The target was a DUF3598 family protein from Oscillatoriales.

Target sequence: MPSQWNNLLQNLGEWHGSFTRFSPQGEELEDTPMVVSLEGVNNNQAIHMVVRRLPPGQPPQEKVLDFSSLSRGALFFPNGAFSQGSLQWSPFAEFGAELGLINESRRMRLVQMFNKESKLEFISLVREKLAGTDTPERNPLTVEQLLGEWQGEAMSIYPDFSSPETFATRLHIRREGENRLHQELKFGDRAIASTAKINGSTLLFDRKSWVSSPVL

Starting nanobody, numbered sequentially along the chain: QVQLQESGGGLVQAGGSLRLSCTASGRTSSLYTMGWFRQAPGKEREFVATVSWRGGYTDYADSVKGRFTISRDNAKNTVYLQMNSLKPEDTAVYYCAAELFDRDEPLQAFQYWGQGTQVTVSS

Co-folded model of the target and the binder:
Amino acid sequence: MPSQWNNLLQNLGEWHGSFTRFSPQGEELEDTPMVVSLEGVNNNQAIHMVVRRLPPGQPPQEKVLDFSSLSRGALFFPNGAFSQGSLQWSPFAEFGAELGLINESRRMRLVQMFNKESKLEFISLVREKLAGTDTPERNPLTVEQLLGEWQGEAMSIYPDFSSPETFATRLHIRREGENRLHQELKFGDRAIASTAKINGSTLLFDRKSWVSSPVL
Amino acid sequence: QVQLQESGGGLVQAGGSLRLSCTASGRTSSLYTMGWFRQAPGKEREFVATVSWRGGYTDYADSVKGRFTISRDNAKNTVYLQMNSLKPEDTAVYYCAAELFDRDEPLQAFQYWGQGTQVTVSS
């Protein structure tokens, strides 16, 4: 079974792209070019991470993050995908959650930032590619392309690093009237359903849970 | 920059107790998680315990559950490790570690480390 650290190493490299910030309602607020590099040092026993923001018409902004241990709130999957965030929500603290997906030479990260009042403050989408590659982004999906039944597989990784669990999944997405979308995800003997308002290319989901996993 | 200073290490007999302290100084307003790691000679550094700075969530390695308790004092920027029922295999250099909150990059990793404090448990 690969270690969390070994799974992280699939994120090594120099990633070029941008930080795109959105309001909670989906309005684009800014888009800042960036380069983020992760270099293994000391025989990949530590990471030298450099985050470089390149705002137009301003000097570059650079932040160095060196680390050699992950916290248990960082969960890295065997394919290099990852989830990061606090293990427990606090009503008087800022909270950041990040989901990262890697496919070949492209990576996409989604950051959700909550303020000290537990309200979503902004969302950042980070779309990036490895330096020296030319793999283009895929075209944006339409709502129509999302409709239907999707079959897949989910993997659950736990903070105590007990054995991962894999579930067959079924996701059913349909319209509910003219402006709304319903989704239902089934896995194991559980189901999660939600509805969203369709606003152009934006889906604004209602809060809904009958059976929820503990927030990890 | 954040600086971490451990104290409270020493020599103790098996079955005894010891309390470690770690005080953070510098740019501490962004403290997110603090914790303890340990390294015995010839072995890799291993996780011992962490506490979230806000909310107080704690986490422990299986080898120390029920014997060690981590706690924090946010006003003093200090984390404590109460070690009870100590065993010779607990002998190690204990390192304090800290993770900061970053609004741009919510990395869940320990970025700052103390110099370490020796704990020796004799038979």

Every structure and binding effect described here was computed, and none was measured.

## Variant 1

G55->S with R103->K was computed to be strongly negative for binding, compared with the starting design. The binder's R103, in CDR3, had formed salt bridges with target E94 and E121, whereas the lysine only grazed target M113 and F122. Binder position 55, in CDR2, brushed target S90 either way. The lost charge pairs may explain the drop.

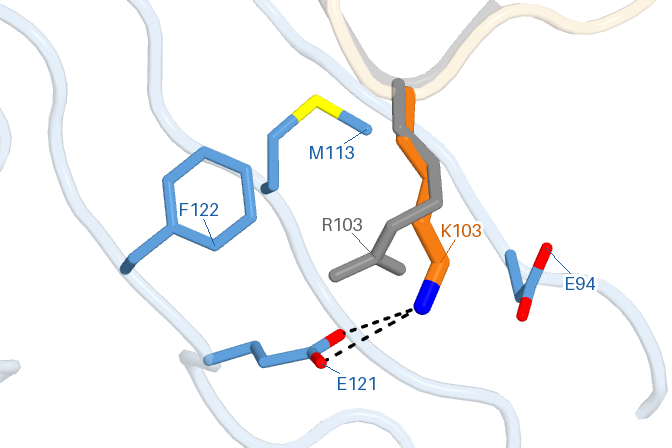
R103->K, with the old side chain gray, the new one orange, and target E94, M113, E121 and F122 blue. Here and below, any dashes link polar atoms that lie close in one sampled model; only those that persist from model to model count as bonds in the text.

## Variant 2

After Y57->F and A109->P, the modelled interface was far less stable. Binder Y57, in CDR2, had rested against target L87 and Q88, and A109, in CDR3, against target F67 and L70. The variant could not be placed reliably, so the costs of losing a hydroxyl and constraining the backbone remained unknown.

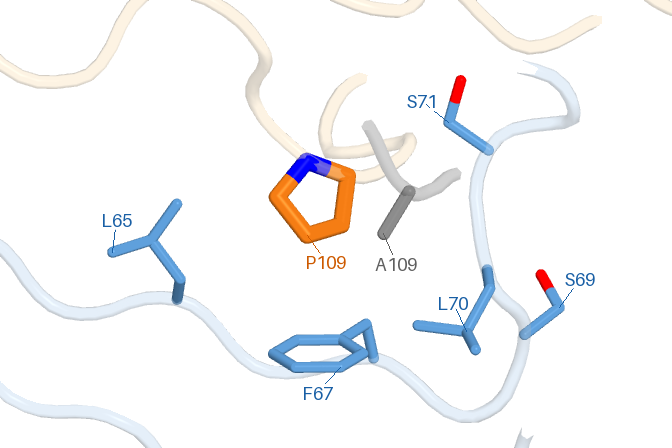
A109->P beside target F67, S69 and L70.

## Variant 3

Q108->E gave a large loss in predicted affinity. This CDR3 glutamine had nestled against target G73, A74, Q84 and G85, with backbone hydrogen bonds to S71 and Q84. No dependable complex emerged. Perhaps this version of the loop could not accommodate a charge there.

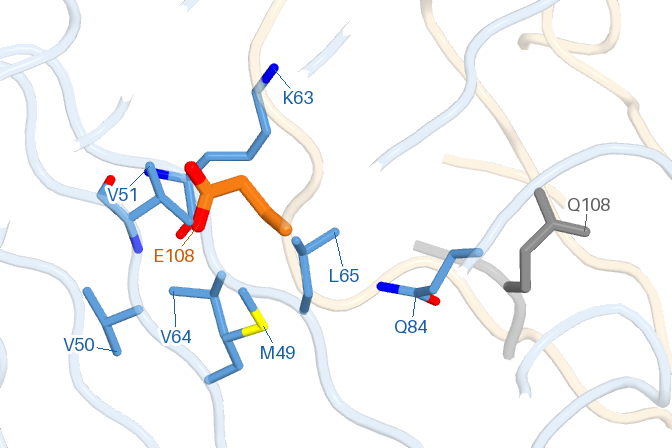
Q108->E, laid onto the earlier pose, with target V51, K63, L65 and Q84.

## Variant 4

Introduced together, Y57->Q, D59->E and R103->G were a major setback for predicted binding. They removed the binder's ring beside target L87 and Q88, lengthened the CDR2 acid paired with target R72, and deleted the side chain bridging target E94 and E121. The resulting placement was uncertain, and no substitution could be singled out.

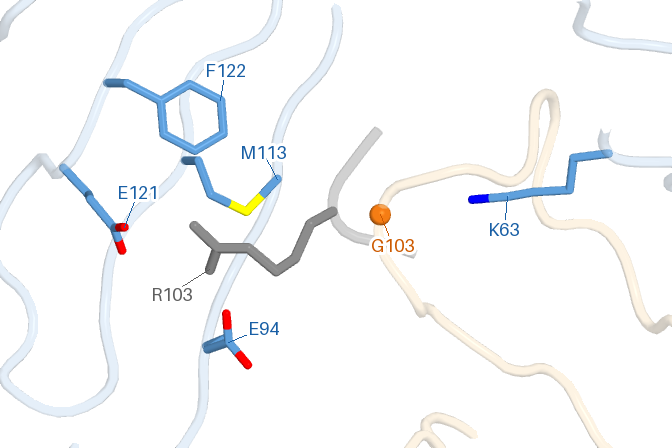
R103->G, laid onto the earlier pose, near target E94 and E121.

## Variant 5

When E105->Y, P106->Y and A109->I entered the current lead, predicted binding declined sharply. In CDR3, E105 had paired with target R109, P106 had lain against target G96, E98 and V111, and A109 had met target F67 and L70. Enlarging all three may have crowded the loop, but no trustworthy structure showed this.

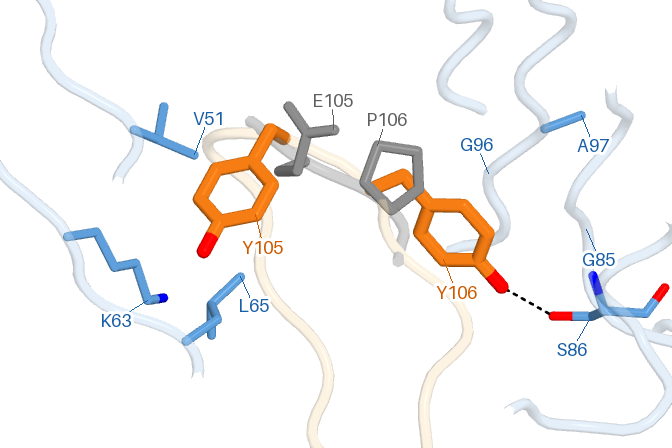
P106->Y and E105->Y among target V51, L65, G85 and G96.

## Variant 6

With P106->R, L107->V and F110->L in CDR3, the complex was expected to be less stable. The binder shifted: R106 paired with target E98 but approached the like-charged target R109. Binder position 107 left target L65 and F67 for the patch around Q84 and G96, and L110 took its place, giving up a backbone hydrogen bond with target S69. The bridge from binder D59 to target R72 also broke, so the new contacts apparently did not repay the losses.

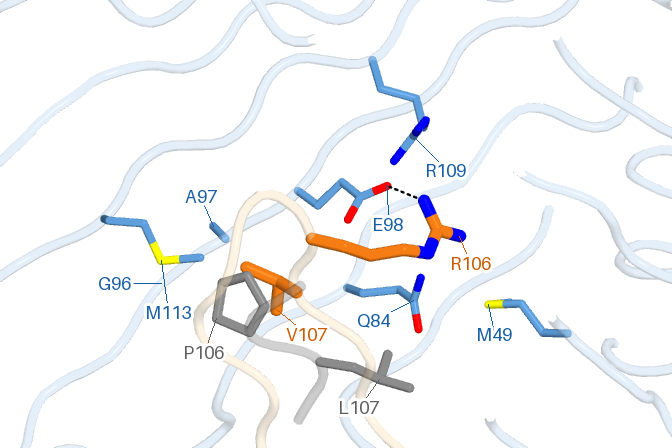
L107->V and P106->R, with the old binder laid onto the new pose, near target Q84, E98 and R109.

## Variant 7

Y57->R, D59->T and E105->K were computed to be strongly negative for binding, leaving no reliable arrangement. Binder D59 and E105 had paired with target R72 and R109, respectively, while Y57 had met target L87 and Q88. Removing acids and adding bases plausibly suited those target arginines poorly.

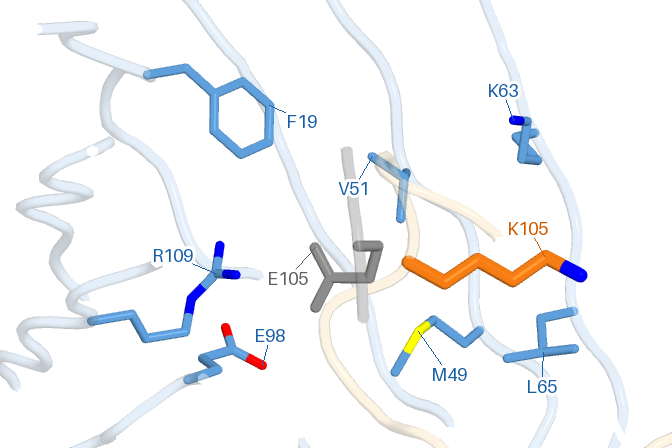
E105->K with target K63, E98 and R109.

## Variant 8

After G55->S alone, the modelled interface was about as stable as before, and the starting design remained the current lead. Serine, like glycine, only skimmed target S90, although binder Y57 lost contact with target L87. This suggested that variant 1 had suffered from R103->K in that setting, or from the pairing.

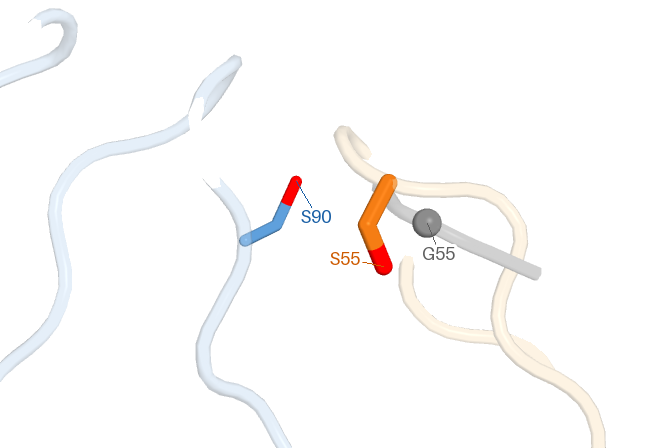
G55->S beside target S90.

## Variant 9

R103->Y with F110->Y brought a steep loss in predicted affinity and no credible placement. Tyrosine could not reproduce binder R103's salt bridges to target E94 and E121. It also added a hydroxyl to binder F110, which had leaned on target S71. Either change could have contributed.

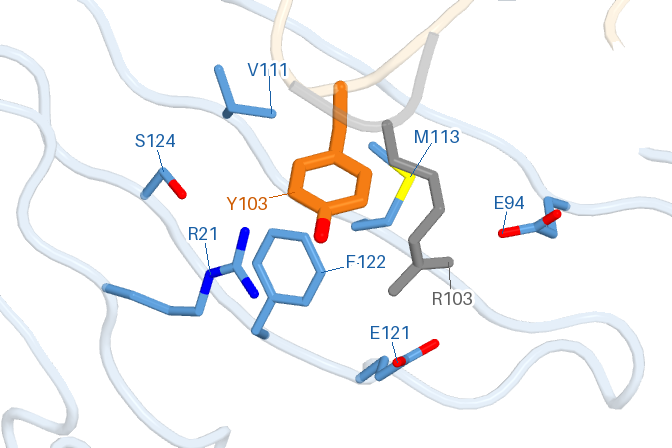
R103->Y, laid onto the earlier pose, near target E94, M113 and E121.

## Variant 10

Introduced together, R103->K, P106->Y and Q108->E were an improvement for predicted binding, and all were carried forward. Binder K103 kept the bridges to target E94 and E121 and lay against F122. Binder Y106 spread across target Q84, G96, A97, E98 and M113 and hydrogen-bonded to the G96 backbone, which a proline side chain cannot do. Binder E108 retained backbone bonds with target S71 and Q84 and added a bond to the G85 backbone.

Each substitution had appeared in an earlier losing variant, so their effects apparently depended on their neighbours.

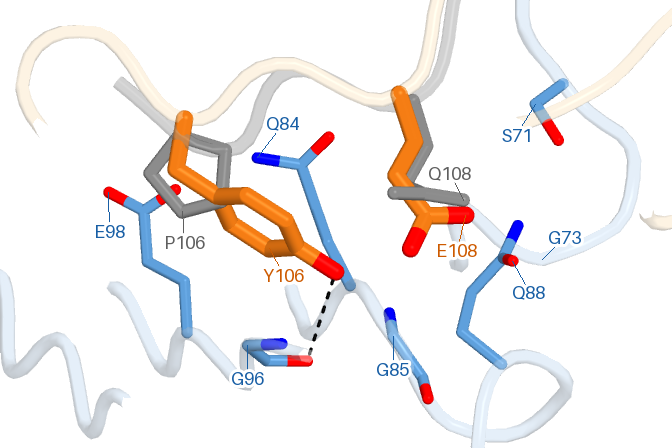
Q108->E and P106->Y among target S71, Q84, G85 and G96.

## Variant 11

When F110->Y and Q111->S entered the current lead's CDR3, predicted binding fell steeply, and the binder's position became uncertain. Its F110 had sat against target S69, L70 and S71, while Q111 only brushed target L65, D66 and F67. The closer fit made position 110 the likelier cause, though neither change was isolated.

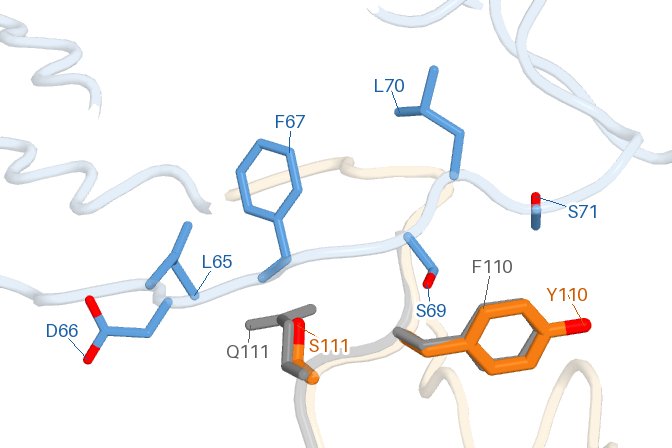
F110->Y and Q111->S beside target F67, S69, L70 and S71.

## Variant 12

With the reversion Y106->P, the complex was expected to be far less stable, and no convincing structure emerged. The binder gave up the ring covering target Q84, G96 and M113, along with its hydrogen bond to G96. Proline had served in the starting loop, but alongside binder K103 and E108 the tyrosine appeared crucial.

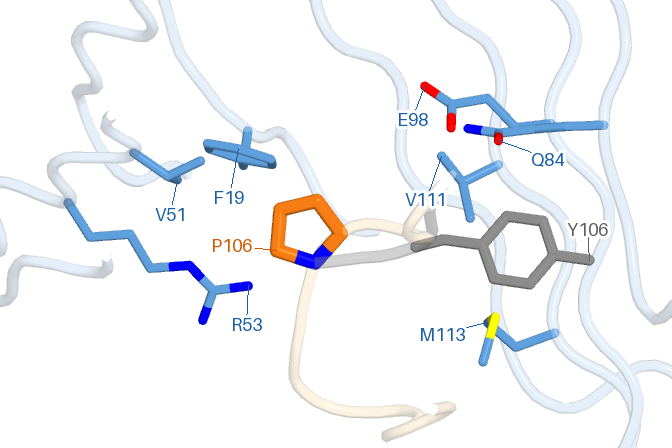
Y106->P with target Q84, E98, V111 and M113.

## Variant 13

Y32->S with E99->N was computed to be positive for binding, and both joined the current lead. Binder Y32, in CDR1, had touched target Q88 and bonded to the G96 backbone, while E99, in CDR3, had grazed target S71. Neither replacement made lasting contact. Elsewhere, binder K103 gained packing against target M113 and binder E105 against target L65, but some hydrogen bonds disappeared. The loops may have resettled, though the contacts did not clearly explain the gain.

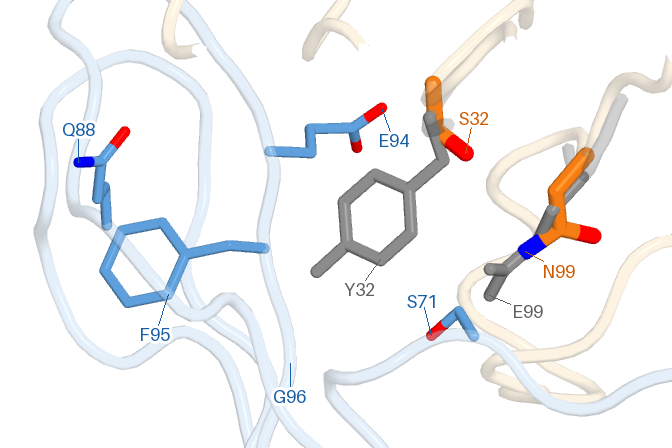
Y32->S and E99->N near target S71, Q88 and G96.

## Variant 14

After Y57->N, K103->Y and E108->L, the modelled interface was far less stable, with no dependable placement. Binder Y57 had rested on target Q88, K103 had paired with target E121, and E108 had hydrogen-bonded to target S71. The ring and both charges went at once, so their individual costs were unclear.

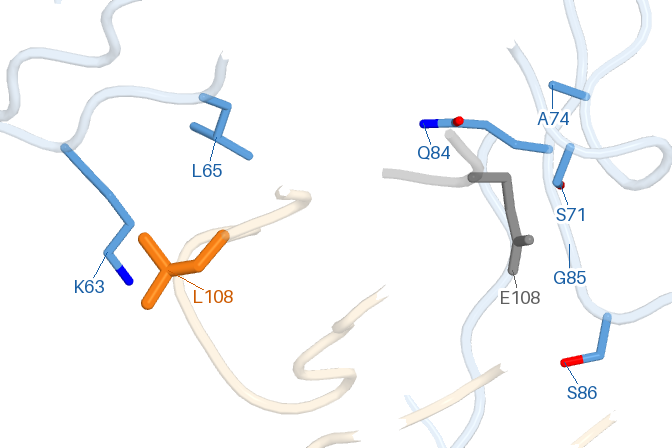
E108->L, laid onto the earlier pose, near target S71, Q84 and G85.

## Variant 15

T33->E gave a gain in predicted affinity and was kept. In the current lead, this CDR1 threonine had made no persistent contact. The longer glutamate hydrogen-bonded to target S71 and lay against target L87, so added reach plausibly explained the gain. Binder Y57 also regained target L87, while binder E108 gave up its side-chain bond to target S71.

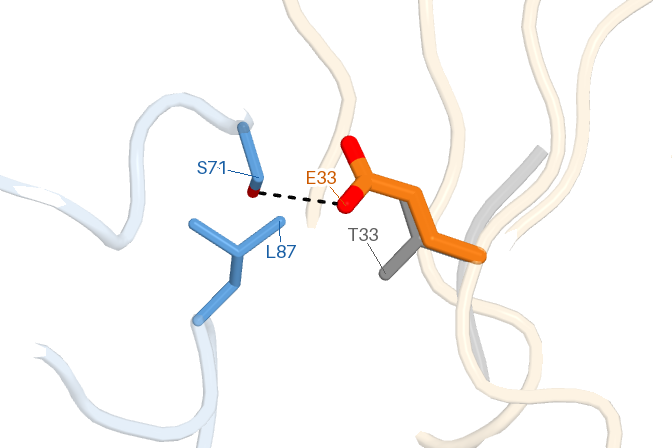
T33->E with target S71 and L87.

## What this target wanted

Variant 15 was the best design overall, with far better predicted binding than the start. It carried Y32->S, T33->E, E99->N, R103->K, P106->Y and Q108->E.

Final sequence: QVQLQESGGGLVQAGGSLRLSCTASGRTSSLSEMGWFRQAPGKEREFVATVSWRGGYTDYADSVKGRFTISRDNAKNTVYLQMNSLKPEDTAVYYCAANLFDKDEYLEAFQYWGQGTQVTVSS

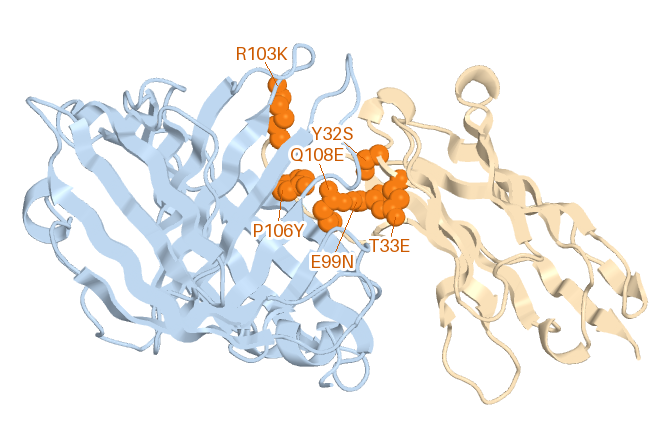
The final complex, with the target pale blue, the binder pale orange, and side chains differing from the start as orange spheres.

The predictions favored an interface carried mainly by CDR3. Binder position 103 suited a positive side chain facing target E94 and E121. Tyrosine at binder position 106 offered a broad ring and hydrogen bonds to the target strands around Q84 and G96, and it helped as a set with binder K103 and E108. In the final model, the binder's acidic D102, D104 and E105 paired with target K63, R21 and R53, respectively. Its nonpolar L107, A109 and F110 covered target L65, F67 and L70, while its backbone at 108 and 110 bonded to target S71 and S69.

Outside CDR3, the predictions favored a glutamate at 33 reaching target S71, and the best design kept an aromatic at 57 beside target L87 and an acid at 59 facing target R72. The binder's smaller S32 and N99 helped as a pair.

The predictions disfavored variants that removed the binder's positive charge at 103, put bases at 57, 105 or 106, or replaced Y57, A109 or F110, although all that evidence came from combined substitutions. They also disfavored binder E108 without Y106, so a substitution that lost alone could still be worth trying with a changed neighbour.